# Substitutions in a minibinder against a MazG domain

The target is the NTP pyrophosphohydrolase MazG putative catalytic core domain-containing protein from Actinomycetes.

Target sequence: MNDPTDLAALADQMSTALDNAFADSDPRIRQTLALAEEAGEFVQAARRYLGLARHTGDLDQVAAELADVVITAFVTARTFGIDLPTEITTKAGVIVTRGWRDTPAS

Starting binder: LPELEKIIKDSSDDALKKLRNAVFLKVMKGGKDKASHELGLEFINLFNAAANELDDADDLEKTQKKYIKKFTKLFEKYGVTDEDLKAV

This is the structural model for those sequences.
Amino acid sequence: MNDPTDLAALADQMSTALDNAFADSDPRIRQTLALAEEAGEFVQAARRYLGLARHTGDLDQVAAELADVVITAFVTARTFGIDLPTEITTKAGVIVTRGWRDTPAS
Amino acid sequence: LPELEKIIKDSSDDALKKLRNAVFLKVMKGGKDKASHELGLEFINLFNAAANELDDADDLEKTQKKYIKKFTKLFEKYGVTDEDLKAV
């Protein structure tokens, strides 16, 4: 999936299903925990692939965990009411136009 | 907490996933309770550290004992029981 809008649509469907399944809990806490979990799994996969752990792994495992991070980030954004594709476009535009240094908010 | 000790002494990816799932289930069952949310946030940080250190341990038994102790303290603080850990 190469289009951020397609990921946002998928995340909307997944978020709705999760909200229905766990109606009595705060979905924002659920997604905060889920994103932290996926980041940890990615770090583990990366350490195994890079030879920084006793167990080994391959790039396929890194790619799978990275995809999980991205999917979970979009589900999390939907849960918080964040328009992530727009935020990414805006952030990328600022970096490309002004560089890495703090730019005037003007 | 005999079930916690069994899980950590196993140390497999599947065992650790079951531990995580059991704690997350307890957090979700607490609804909007502040203590349940605090459990989840403290647990995930400790869990991520444990998973990496167990995966890289020169002395696995020593590392397992370290994390059994740390998880025991956390679970006693928030009332996580062996029955909670068997639920998954």

All structures and binding effects described here are computed rather than measured.

## 1. H37A + A57G

Binder His37, in helix 3, rests against target Ile29, and the backbone of binder loop residue Ala57 hydrogen-bonds to target Arg54. The mutant is predicted to bind tighter than the starting binder and becomes the parent sequence. Both contacts persist, so they do not explain the gain, although a small nonpolar alanine may suit the isoleucine better than histidine does.

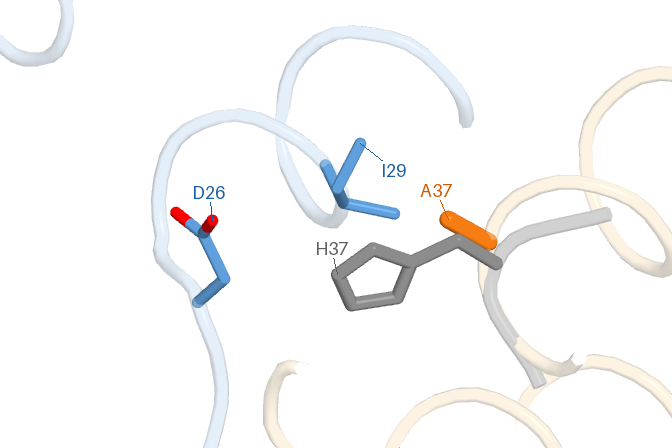
H37A near target Asp26 and Ile29, with the old side chain gray, the new one orange and target residues blue. In every panel, a dashed line is a polar contact in that particular model; the text goes by what most predictions agree on, which may be fewer bonds.

## 2. M28T + L41S

Binder Met28, in helix 2, lies against target Ser25 and Arg30, while binder Leu41, in helix 3, grazes target Thr32 and Leu33. With these substitutions, the binder is expected to bind far less strongly, and the parent sequence stays. The mutant cannot be placed reliably on the target. Both new side chains are shorter and more polar, which probably costs nonpolar packing.

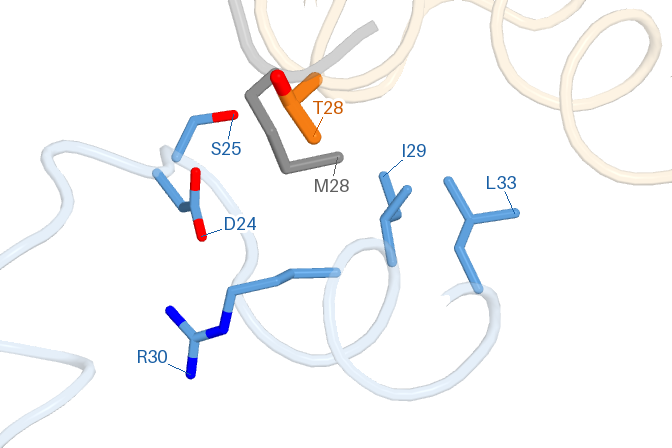
M28T with target Ser25, Ile29, Arg30 and Leu33.

## 3. L16F + L41F

Binder Leu16, in helix 2, has no stable target contact, and binder Leu41 only skims target Thr32 and Leu33. Predicted affinity goes down, so the pair is dropped. No dependable binding geometry emerges. Either ring could disturb packing within the binder or at the interface, and this mutant cannot distinguish them.

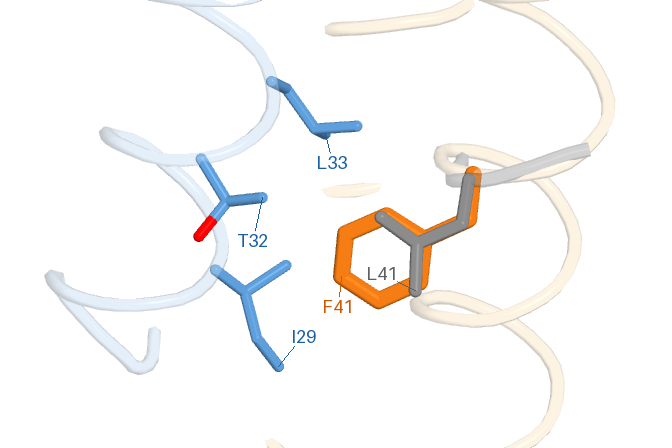
L41F with target Ile29, Thr32 and Leu33.

## 4. D13E + D58E

Binder Asp13, in helix 2, forms a salt bridge with target Arg48, and binder loop residue Asp58 lies at the edge of target Arg54. The substitutions likely make a much looser binder and are not kept. The mutant's placement is uncertain. Both charges are conserved, so the longer side chains or a change in local backbone preference may be responsible.

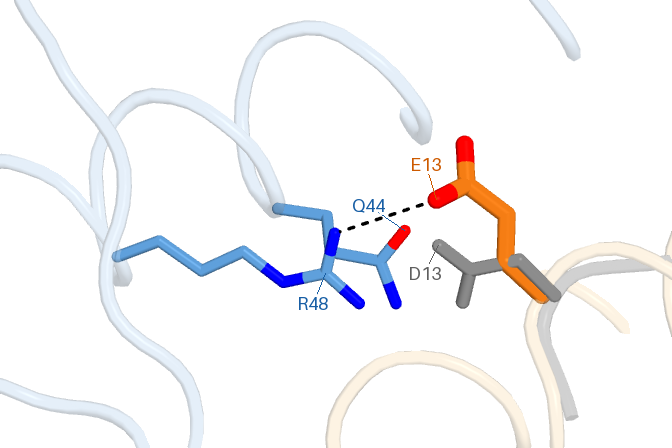
D13E with target Gln44 and Arg48.

## 5. R20K + D55N

Binder Arg20, in helix 2, forms salt bridges with target Glu37 and Glu41. Binder Asp55, in helix 3, pairs with target Arg48 and hydrogen-bonds to target His55 and, backbone to backbone, target Arg54. Here the substitutions lower predicted binding, and the parent sequence stands. No reliable complex is obtained. Lysine may span two carboxylates less well than arginine, and asparagine lacks the charge for a salt bridge.

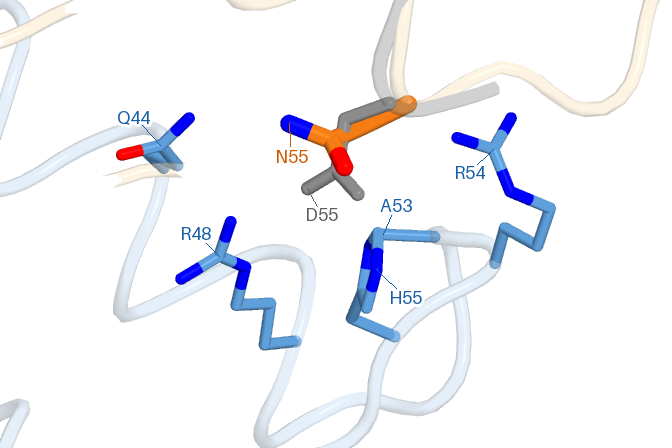
D55N with target Arg48, Arg54 and His55.

## 6. N48F + D55M

Binder Asn48, in helix 3, hydrogen-bonds to the backbone of target Ala36, and binder Asp55 engages target Arg48, Arg54 and His55. The mutant is predicted to bind far more weakly than the parent sequence and is discarded. Its position on the target is unresolved. Nonpolar side chains cannot reproduce the original side-chain hydrogen bonds or salt bridge, which plausibly explains the loss.

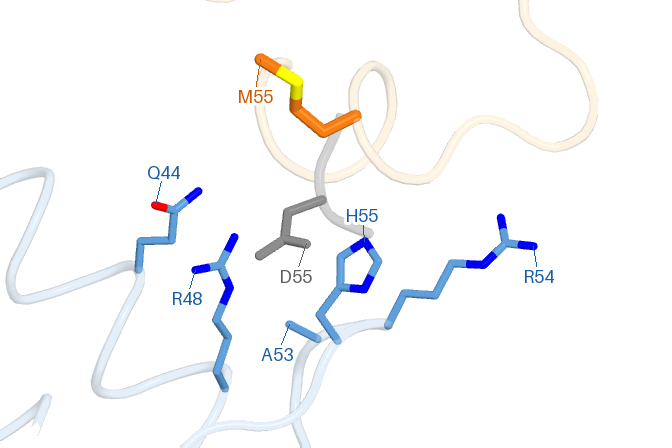
D55M with target Gln44, Arg48, Arg54 and His55.

## 7. M28H + A51M

Binder Met28 contacts target Ser25 and Arg30, while binder Ala51, in helix 3, hardly reaches target Gln44. So edited, the binder is expected to bind more strongly, and it becomes the parent sequence. Binder His28 keeps both contacts and adds target Phe22, and binder Met51 settles against target Gly40 and Gln44. Ring packing may help, as may a long side chain covering the space that glycine leaves open.

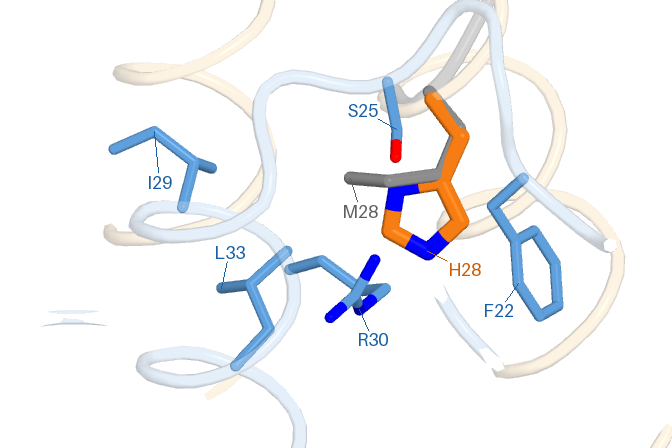
M28H with target Phe22, Ser25 and Arg30.

## 8. G40D + L54M

In helix 3, binder Gly40 sits close to target Leu33, and binder Leu54 brushes target Arg54. Computed affinity falls sharply, and neither substitution is retained. The mutant has no well-defined binding mode. Aspartate probably brings bulk and charge to a tight nonpolar site, although the methionine may also contribute.

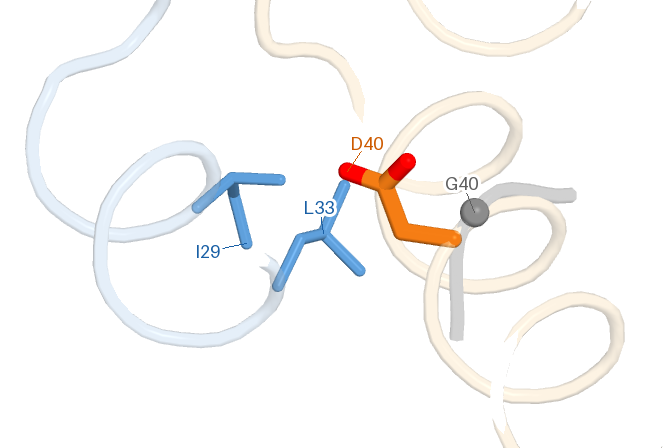
G40D near target Ile29 and Leu33, with the mutant laid onto the pose of the parent sequence.

## 9. F24M + H28M

In helix 2, binder Phe24 lies against target Leu33 and Glu37, and binder His28 against target Phe22, Ser25 and Arg30. The pair likely makes a looser binder, so the parent sequence is unchanged. Binder Met24 keeps only target Leu33, and binder Met28 only target Arg30. Flexible chains seem to cover this surface less well than rings, despite a new contact between binder Lys32 and target Ser25.

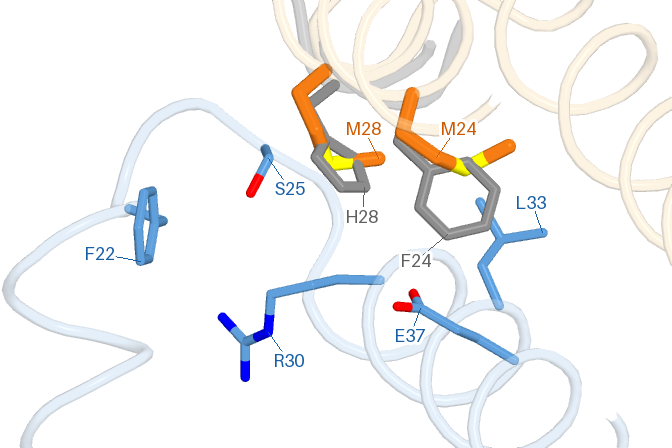
F24M + H28M with target Phe22, Ser25, Arg30, Leu33 and Glu37.

## 10. L41F + N52L

Binder Leu41 now contacts target Leu33. Binder Asn52, in helix 3, leans on target Arg47 and makes a backbone hydrogen bond to it. Here the substitutions raise predicted binding, giving a new parent sequence. Binder Phe41 spans target Ile29, Thr32 and Leu33, binder Leu52 meets target Val43 and Gln44, and binder Asp55 gains a hydrogen bond to the backbone of target His55.

Broader nonpolar packing is the likely reason. The loss in mutant 3 may therefore reflect L16F or the different parent sequence.

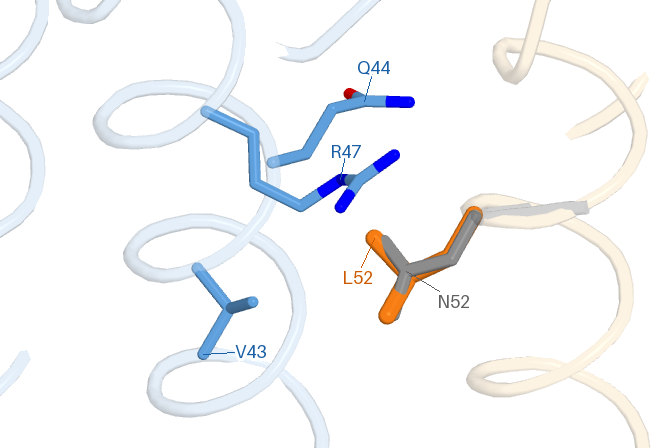
N52L with target Val43, Gln44 and Arg47.

## 11. D13E + F41Y

Binder Asp13 pairs with target Arg48, and binder Phe41 covers target Ile29, Thr32 and Leu33. The mutant is predicted to bind much more weakly and is set aside. Binder Glu13 keeps the salt bridge, but binder Tyr41 loses target Ile29. Binder Asp55 loses its bond to the backbone of target His55, while binder Met51 gains a backbone hydrogen bond to target Gln44.

The hydroxyl may fit poorly in this largely nonpolar patch, but D13E, also present in mutant 4, remains a possible cause.

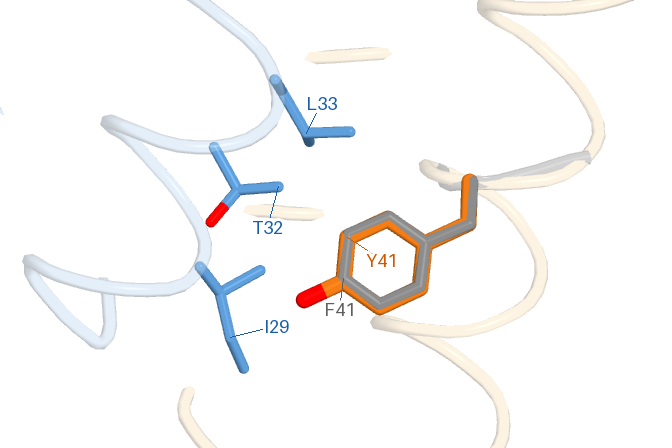
F41Y with target Ile29, Thr32 and Leu33.

## 12. F24M + H28M

This pair recurs on the current parent sequence. Binder Phe24 contacts target Leu33 and Glu37, while binder His28 contacts target Phe22, Ser25 and Arg30 and shares a backbone hydrogen bond with that serine. The mutant is expected to bind less strongly and is not kept. Contacts with target Glu37 and Phe22 disappear, as does the hydrogen bond, again suggesting that rings fit better.

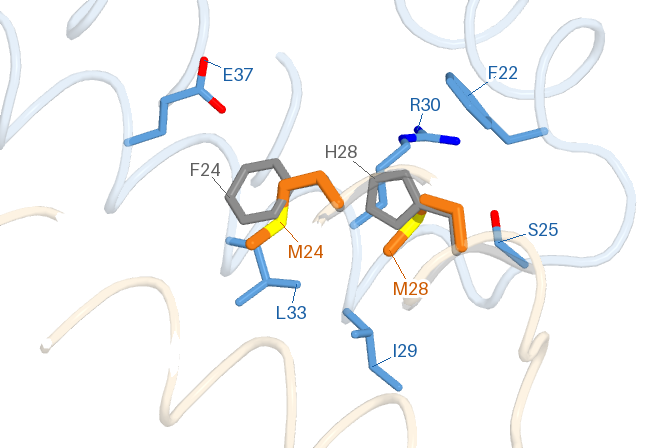
F24M + H28M with target Phe22, Ser25, Ile29, Arg30, Leu33 and Glu37.

## 13. H28M + G57A

Binder His28 adjoins target Phe22, Ser25 and Arg30, and binder Gly57 is in marginal contact with target Arg54. With both starting residues restored, predicted affinity drops steeply, and the parent sequence stays. Binder Met28 retains only target Arg30. Binder Ala57 makes a backbone hydrogen bond to target Arg54, while binder Asp55 trades its bond to the backbone of target His55 for packing against that residue. Lost ring contacts and a less flexible loop may both matter.

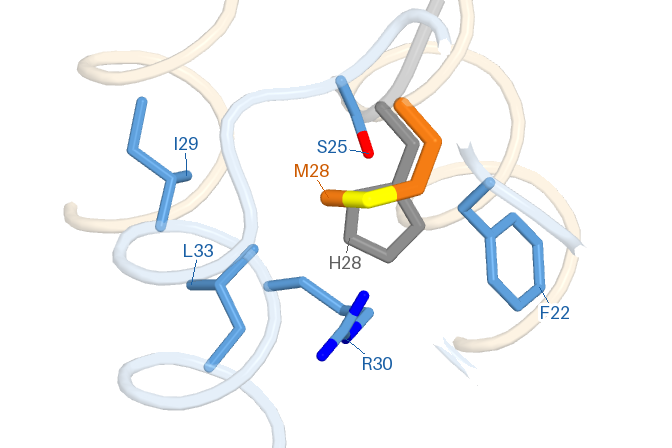
H28M with target Phe22, Ser25 and Arg30.

## 14. F41V + L60Q

Binder Phe41 sits against target Ile29, Thr32 and Leu33, and binder Leu60, in helix 4, just reaches target Arg54. The substitutions likely make a far looser binder and are dropped. Binder Gln60 rests on target Arg54, but binder Val41 only grazes target Leu33. Valine appears too short for this patch, and losing the leucine may also unsettle the binder's fold.

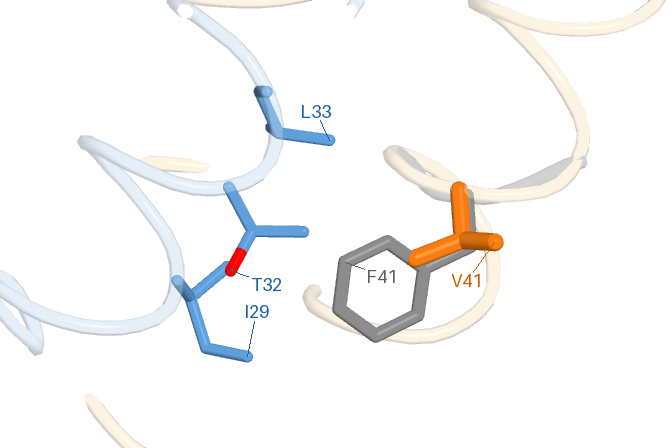
F41V with target Ile29, Thr32 and Leu33.

## 15. F47H + D56S

Binder Phe47, in helix 3, has no lasting target contact, and binder loop residue Asp56 forms a salt bridge with target Arg47. Here the substitutions raise computed binding, and the mutant becomes the parent sequence. Binder His47 remains off the interface, binder Ser56 only brushes target Arg47 and Arg54, and binder Met51 loses target Gln44. The contacts do not explain the gain, but this salt bridge appears dispensable.

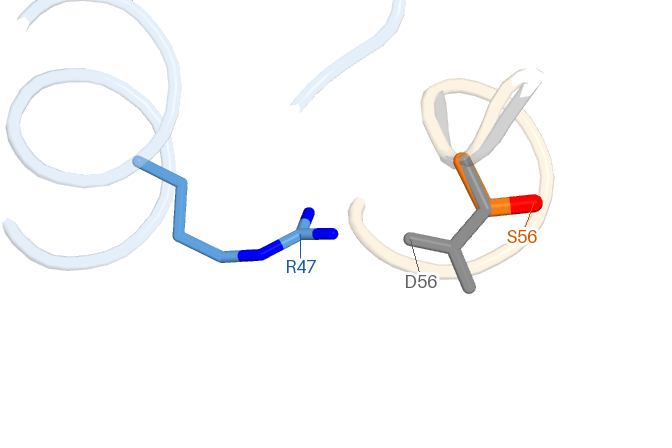
D56S with target Arg47.

## 16. F41Y + I44W

Binder Phe41 covers target Ile29, Thr32 and Leu33, and binder Ile44, in helix 3, fits against target Ala36 and Glu37. The mutant is predicted to bind far more weakly, so the parent sequence stands. No trustworthy arrangement is found. Tryptophan may be too large for this site, and tyrosine may again suit its patch poorly.

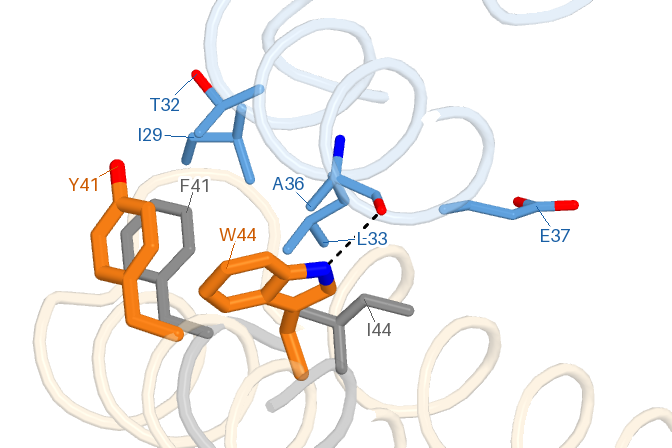
F41Y + I44W with target Ile29, Thr32, Leu33, Ala36 and Glu37.

## Final design and target preferences

The best design is mutant 15, carrying M28H + H37A + L41F + F47H + A51M + N52L + D56S + A57G. It is predicted to bind far better than the starting binder, with a confidently modelled interface.

Final binder: LPELEKIIKDSSDDALKKLRNAVFLKVHKGGKDKASAELGFEFINLHNAAMLELDSGDDLEKTQKKYIKKFTKLFEKYGVTDEDLKAV

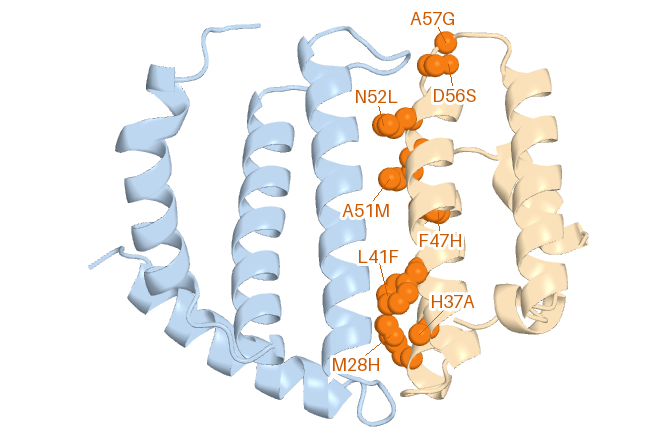
The final complex, with the target pale blue, the binder pale orange and side chains that differ from the start as orange spheres.

Because substitutions come in pairs, preferences at single positions are inferences. Around target Phe22 and Ile29 to Leu33, the predictions favor rings at binder Phe24, His28 and Phe41, with a small Ala37 and Gly40 alongside. Farther along the target helix, they favor aliphatic side chains: binder Ile44 at target Ala36, binder Met51 at target Gly40 and binder Leu52 at target Val43.

The favored polar anchors are binder Arg20 for target Glu37 and Glu41, binder Asn48 for the backbone of target Ala36, and binder Asp13 and Asp55 for target Arg48. Binder Asp55 also holds the target loop at Arg54 and His55, whereas binder position 56 needs no charge.

In the binder, the predictions argue against altering these anchors, replacing the rings at 24 and 28 with methionine, placing a charge at 40, putting a short or hydroxyl-bearing side chain at 41, or enlarging 44 to tryptophan.